Engineer: The target is a DUF971 domain-containing protein from Hyphomicrobiales, possibly just one domain of it. The starting binder is a nanobody.

Target: MTPLQLTLKPERRTLAITWDGGDISLIPASVLRRRSRDAEVLRASLDGRDENFDNVQVADIEPIGSYGIRLVFSDGHDRGIYPWQYLREIADSLA

Starting nanobody: QVQLVESGGGLVQAGGSLRLSCTASGYKFRIDVMAWYRQAPGKERELVAAIASDGSTKYADSVKGRFTISRDNTKNTVSLQMDSLKPEDTAVYYCNAIARENRIGLRLDFWGQGTQVTVSS

The two are predicted to dock like this:
């Protein structure tokens, strides 16, 4: 499953994904930040730390090859890689 | 990293002029279309003007003949010259850029934070 378009609204607090086939996913930046597959995020989860990302924004999007994106967040986190299937899993988990 | 920075907003008397500018910084993407939208309090956001990389333009009917959009492709800067301003032009003006990742056909739709334009009577 491949997106046709990614949209960052002016507040940059929601990533809108238009998928091939026409459906649209809206994923809050806080959810994307919390679910980043980065070692520091994993370490915090294992230590039982629940960090507050309510005010985080998506600062930038970088396509990675043909299969995903890297997101840069307003808190300086820039190591999260999101394959298209993972973005779909995140979006589906919000339903 | 593409970031959109608007400038040029402010307060102006009816009949006056303002020039808005927006620069898209970042060179990982080719910017296909740059546009200005506006939103007045209690109203939906509306397209004001758009310009493609080939110079093709589109304007809202309400601004034709008064506003001119222009683009510097070497700096990825879009400008909106607003002449003969009216109080109904009062709004937050948003810069919009549509980029394309050519390898996978992906469109990236970016918005600026907006700049206030206030036209007093």
């Amino acid at each position: 499953m491949t997106p046709l378009q990614l949209t960052l609204k002016p507040e940059r607090r929601t990533l809108a994904i238009t998928w091939d086939g026409g459906d649209i996913s809206l994923i809050p930046a806080s959810v994307l930040r919390r679910r980043s597959r980065d070692a520091e995020v994993l370490r915090a989860s294992l230590d039982g730390r629940d960090e507050n990302f309510d005010n985080v924004q998506v600062a930038d999007i970088e396509p990675i090859g043909s299969y995903g994106i890297r997101l840069v967040f307003s808190d300086g986190h820039d190591r999260g890689i999101y394959p298209w299937q993972y973005l779909r899993e995140i979006a589906d988990s919000l339903a | 990293q593409v970031q959109l920075v608007e400038s040029g907003g402010g307060l102006v008397q009816a009949g006056g002029s303002l020039r808005l500018s927006c620069t898209a910084s970042g060179y990982k993407f080719r910017i296909d279309v740059m546009a200005w939208y506006r939103q007045a309090p209690g109203k939906e956001r509306e397209l004001v003007a758009a310009i493609a990389s080939d110079g093709s333009t589109k304007y809202a009917d309400s601004v034709k003949g008064r506003f001119t959009i222009s683009r510097d492709n070497t700096k990825n800067t879009v400008s909106l010259q607003m002449d003969s301003l009216k109080p109904e032009d009062t709004a937050v003006y948003y810069c919009n850029a549509i980029a394309r990742e050519n390898r996978i056909g992906l469109r990236l739709d970016f918005w600026g934070q907006g700049t206030q334009v206030t036209v007093s009577s």

Where does it sit?

Analyst: Numbering each chain sequentially, the binder's CDR3 pairs backbone to backbone with the target strand from L4 to L8. CDR1 and the N-terminus reach a second target stretch, D60 to P63. These structures and outcomes all come from prediction, so real binding may differ.

Engineer: Imagine a variant differing only by D109Q, in CDR3. How does its affinity compare?

Analyst: Predicted affinity is higher, so it becomes the parent, the design to beat. Like aspartate, glutamine packs on target Q5 and T7, hydrogen-bonds to T7 and keeps the backbone pairing. The contacts don't explain the gain, though longer reach or loss of charge may help.

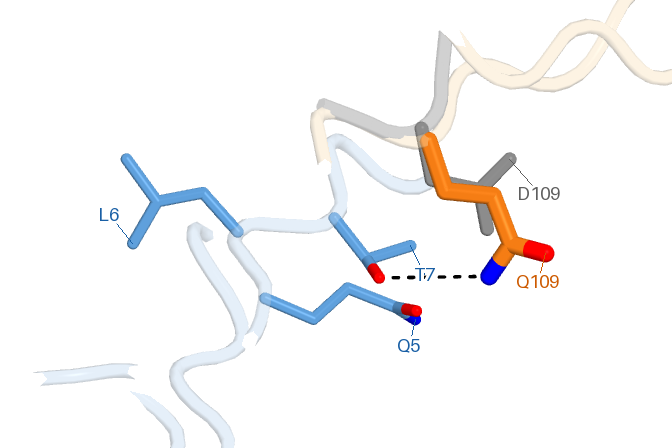
Binder D109Q beside target Q5, L6 and T7, with the old side chain gray, the new one orange and the target blue. The close-ups each come from a single predicted structure, whose polar contacts are dashed; a bond that most other predictions lack is treated as absent in the text.

Engineer: Would I104T, also in CDR3, disrupt binding?

Analyst: No, predicted binding looks undisturbed, and the parent stays. Both side chains rest against target S66, a polar loop residue that apparently needs no hydrophobic partner.

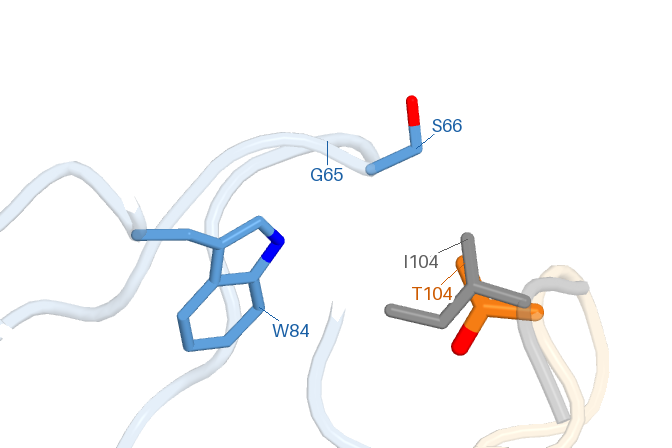
Binder I104T with target G65, S66 and W84.

Engineer: True or false: F29G in CDR1, together with Q109L, changes binding very little.

Analyst: False; modelled binding deteriorates. Glycine gives up the ring's packing on target P63, while leucine keeps the backbone pairing but cannot hydrogen-bond to target T7. Either loss could be responsible.

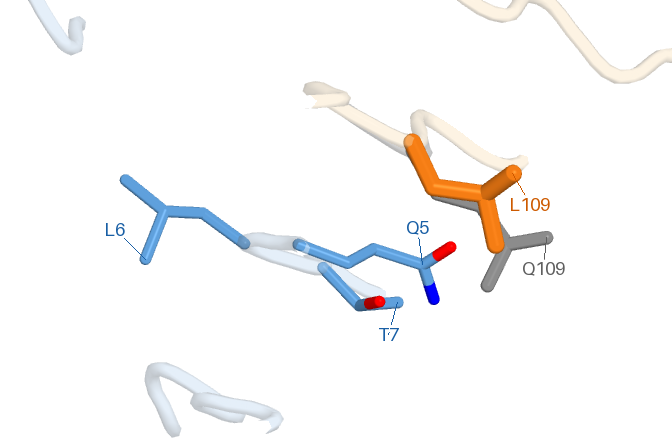
Binder Q109L with target Q5, L6 and T7.

Engineer: Do the CDR3 substitutions L106M and L108P make it bind better?

Analyst: No, it is predicted to bind far worse, with no reliable placement on the target. In the parent, L106 lies across target P3 to L6, and L108 touches target L6. Proline may distort the paired strand, but methionine could share the blame.

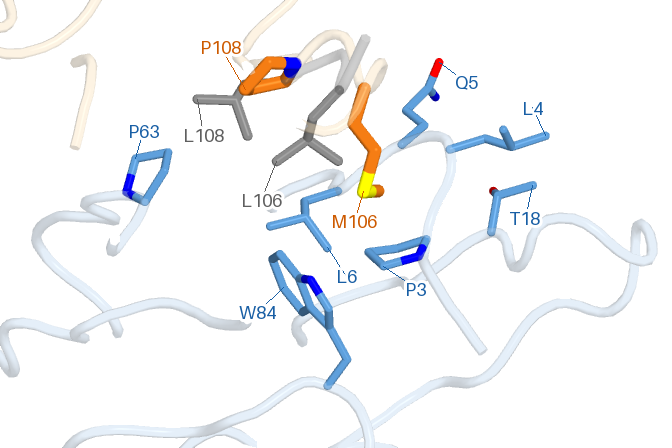
Binder L106M and L108P, laid onto the parent's pose, near target P3 to L6, P63 and W84.

Engineer: Does binding survive G105D and F110Y, both in CDR3?

Analyst: Yes, it is expected to stay intact, without displacing the parent. Binder position 105 only grazes the target either way. Tyrosine packs on target L8 as phenylalanine does, so its hydroxyl seems tolerated.

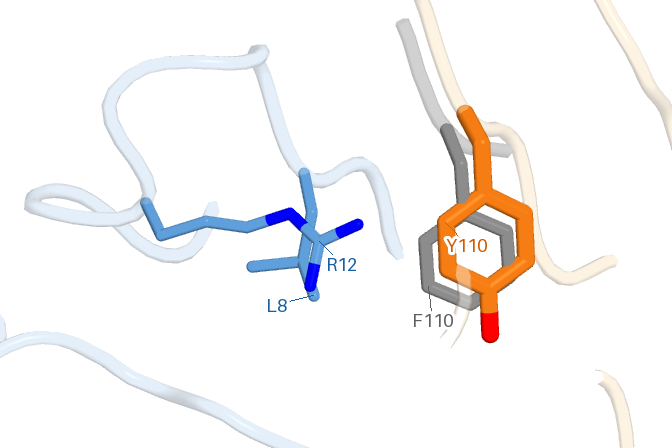
Binder F110Y with target L8 and R12.

Engineer: Suppose the parent takes I104L and L106S. What happens to affinity?

Analyst: Predicted affinity is far lower, and the pose becomes uncertain. Serine is too small to cover target P3 to L6 as leucine does. Since binder position 104 tolerates threonine, L106S is the likelier cause, though it isn't isolated here.

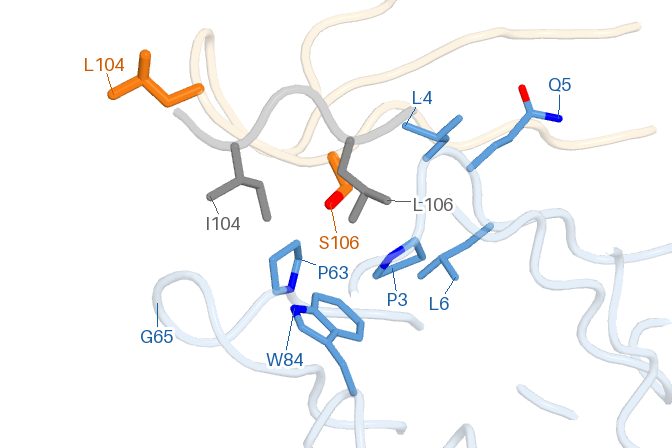
Binder L106S and I104L, laid onto the parent's pose, near target P3 to L6, P63 and G65.

Engineer: Would L108W disrupt binding?

Analyst: Yes, severely in the prediction, which finds no dependable pose. The parent's leucine sits against target L6, and tryptophan's double ring may be too large for that space.

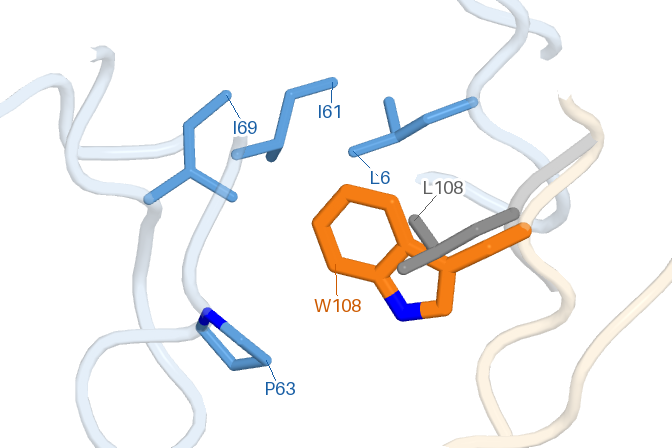
Binder L108W with target L6, I61, P63 and I69.

Engineer: True or false: R107L in CDR3, with Q109N, makes little difference.

Analyst: False; predicted binding deteriorates, and the placement is doubtful. Binder R107 pairs with the backbone of target L4 and L6 and hydrogen-bonds to Q5. Leucine has no polar side chain to offer, and asparagine shortens the reach toward target T7. Either might matter.

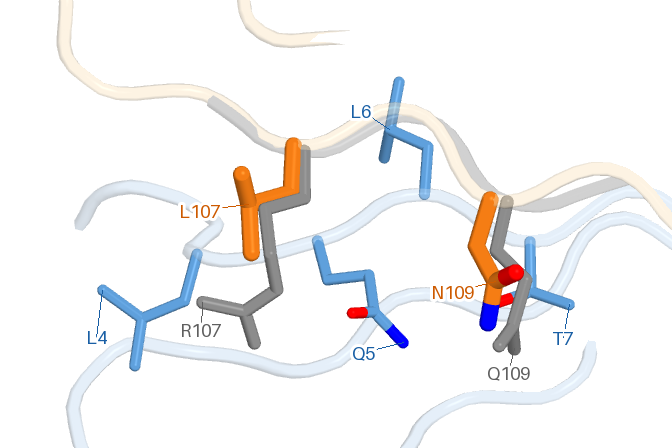
Binder R107L and Q109N with target L4 to T7.

Engineer: Does E101I, in CDR3, make it bind better?

Analyst: Yes, predicted binding goes up greatly, making this the parent. Both residues pack on target P63, but isoleucine plausibly suits that nonpolar ring better and removes a negative charge near target E62. Binder framework residue W111 also gains a backbone hydrogen bond with target L8, extending the pairing.

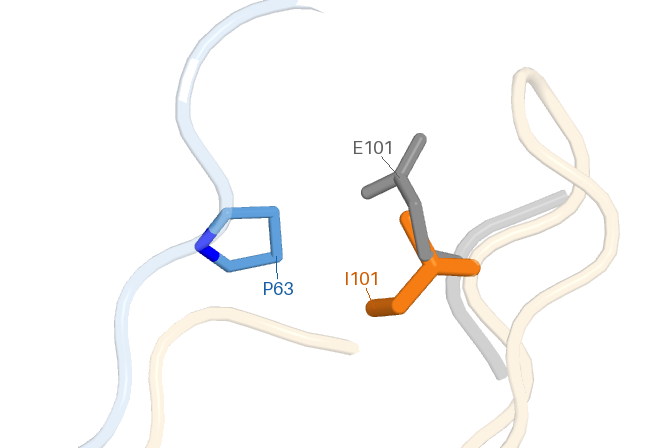
Binder E101I against target P63.

Engineer: Does binding survive L106N intact?

Analyst: No, it is predicted to weaken sharply. Asparagine trades all of leucine's packing on target P3 to L6 for a hydrogen bond to the P3 backbone, and binder W111 loses its new bond. This lone substitution suggests that the patch needs hydrophobic cover.

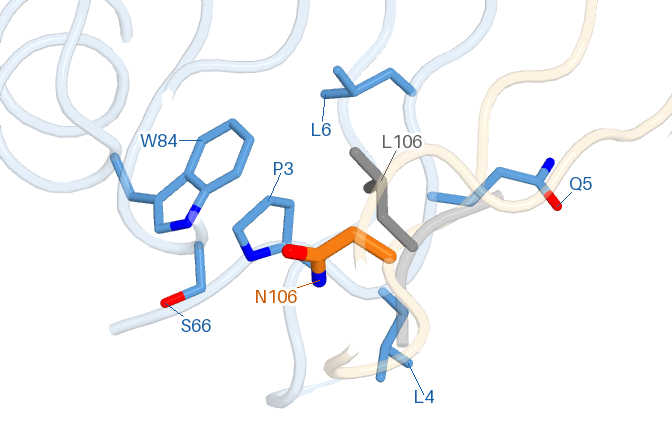
Binder L106N with target P3 to L6, S66 and W84.

Engineer: Picture the parent with G105N and Q109H. How does affinity compare?

Analyst: It is lower in the prediction. Position 105 still only brushes the target. Histidine keeps the backbone pairing but hydrogen-bonds to target Q5 instead of T7. That switch may be the cost, though the two substitutions can't be separated.

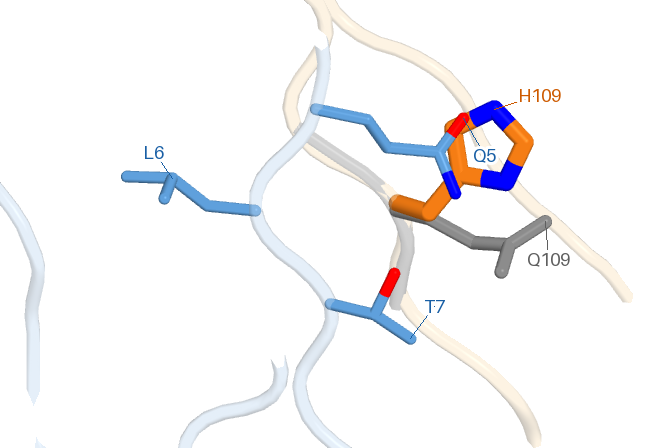
Binder Q109H with target Q5, L6 and T7.

Engineer: Would R103S in CDR3, with Q109D, disrupt binding?

Analyst: Yes, modelled binding suffers. Serine loses arginine's faint contact with target P63 and G65. Aspartate keeps glutamine's contacts, but the decline fits the earlier preference for glutamine.

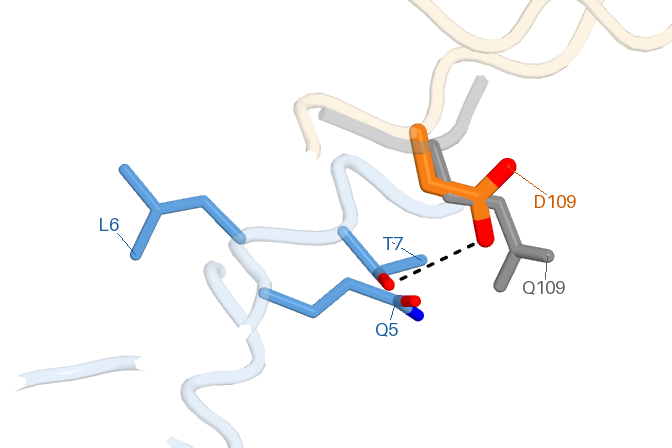
Binder Q109D with target Q5, L6 and T7.

Engineer: True or false: L106I with L108H changes binding very little.

Analyst: False; predicted binding deteriorates badly, leaving no trustworthy pose. Both parent leucines touch target L6. Isoleucine branches closer to the backbone and histidine is more polar, so either could spoil that packing.

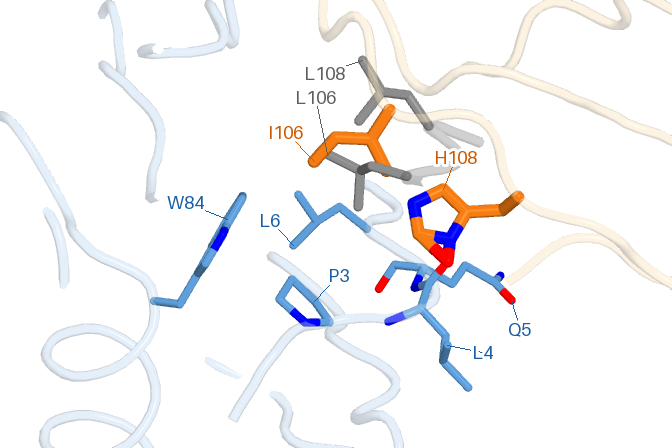
Binder L106I and L108H with target P3 to L6 and W84.

Engineer: Does Q109W make it bind better?

Analyst: No, it is expected to bind far worse. Tryptophan retains the backbone pairing and packs on target Q5 and T7, but loses the T7 hydrogen bond. Its bulk probably suits these polar neighbors poorly too.

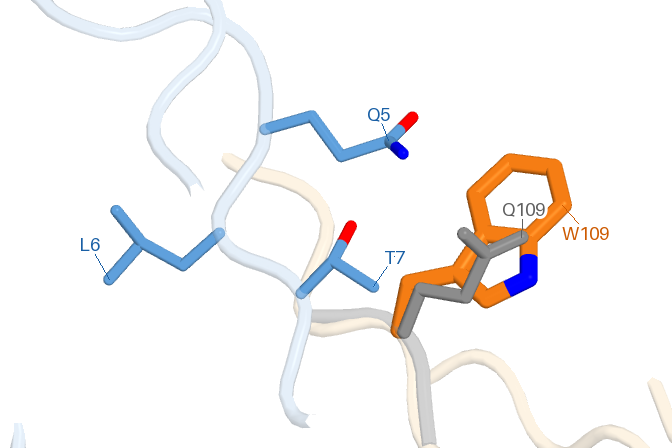
Binder Q109W with target Q5, L6 and T7.

Engineer: Does binding survive G105N with Q109D intact?

Analyst: No, it weakens in the prediction. Local contacts hardly change, but binder W111 loses its bond to target L8, and binder Q113 leaves target P10. Aspartate again appears in a poorer variant, though G105N may contribute.

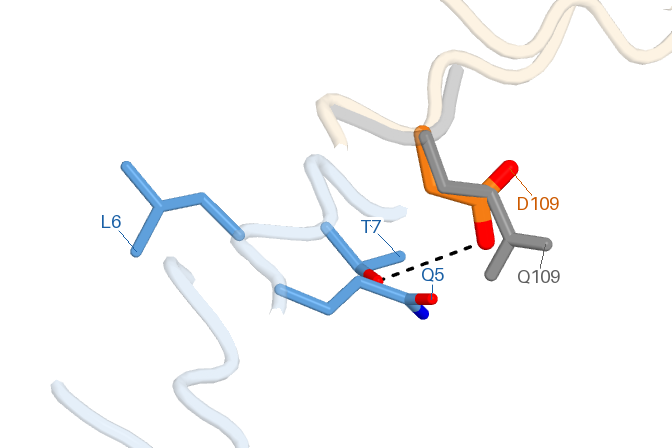
Binder Q109D beside target Q5, L6 and T7.

Engineer: Imagine F29R in CDR1 with R100I in CDR3. How does affinity compare?

Analyst: Predicted affinity is higher, and this becomes the parent. Binder F29 by now only skims target I61, whereas arginine forms salt bridges with target D60 and E62 and hydrogen-bonds to the I61 backbone. Binder V2 also gains a backbone bond with target A59. Position 100 has no lasting target contact either way, so charge pairing is the likelier explanation, though unproven.

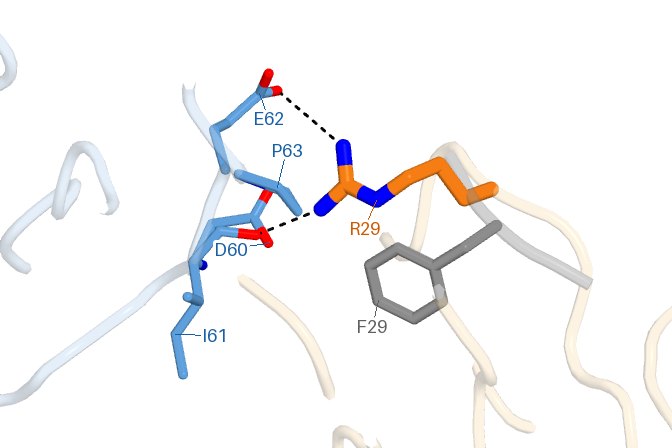
Binder F29R with target D60, I61, E62 and P63.

Engineer: Would I104Q with L108F disrupt binding?

Analyst: No, it enhances predicted binding and is carried forward. Glutamine still rests on target S66. Phenylalanine reaches beyond target L6 to L8 and I61, perhaps filling a hydrophobic space too tight for tryptophan. Neither substitution is isolated, and other contacts shift. Binder Q1 gains target R12, binder R29 trades its bonds to target D60 and I61 for packing on P63, and binder I101 leaves P63.

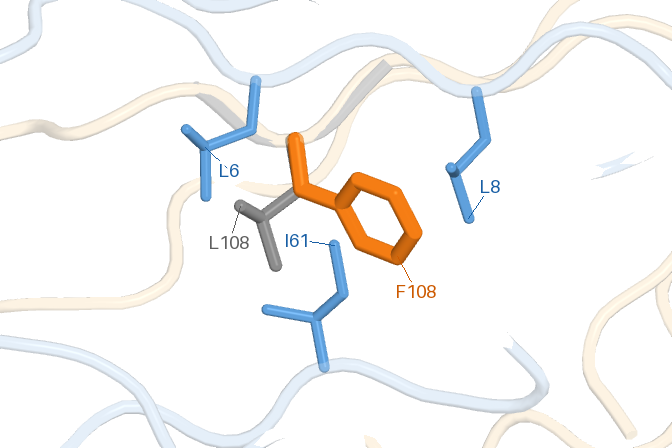
Binder L108F with target L6, L8 and I61.

Engineer: Which design is best overall?

Analyst: That last variant, carrying F29R, R100I, E101I, I104Q, L108F and D109Q. It is predicted to bind far better than the start, with a confidently modelled interface.

Final nanobody: QVQLVESGGGLVQAGGSLRLSCTASGYKRRIDVMAWYRQAPGKERELVAAIASDGSTKYADSVKGRFTISRDNTKNTVSLQMDSLKPEDTAVYYCNAIAIINRQGLRFQFWGQGTQVTVSS

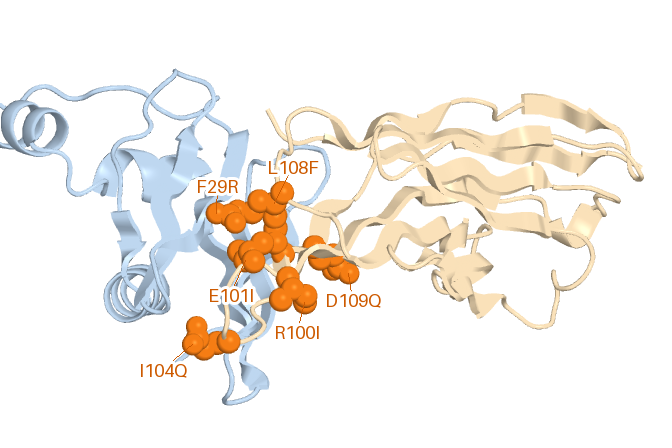
The final complex, with the target pale blue, the binder pale orange and side chains that differ from the start as orange spheres.

Engineer: What does this target want from a binder?

Analyst: The predictions favor backbone pairing along target L4 to L8, supplied by binder R107, Q109 and W111. Side chains along that stretch alternate in character. Leucine at binder 106 covers target P3 to L6 and W84, arginine at 107 hydrogen-bonds to target Q5, phenylalanine or leucine at 108 packs on target L6, and glutamine at 109 hydrogen-bonds to target T7.

Near the target's acidic stretch, they favor isoleucine over glutamate at binder 101 and probably arginine at 29. Binder 104 looks permissive.

They disfavor polar residues at binder 106, tryptophan at 108 or 109, and aspartate at 109. Every variant replacing L106 fares far worse, as do those with proline or histidine at 108, although most of these carry a second substitution.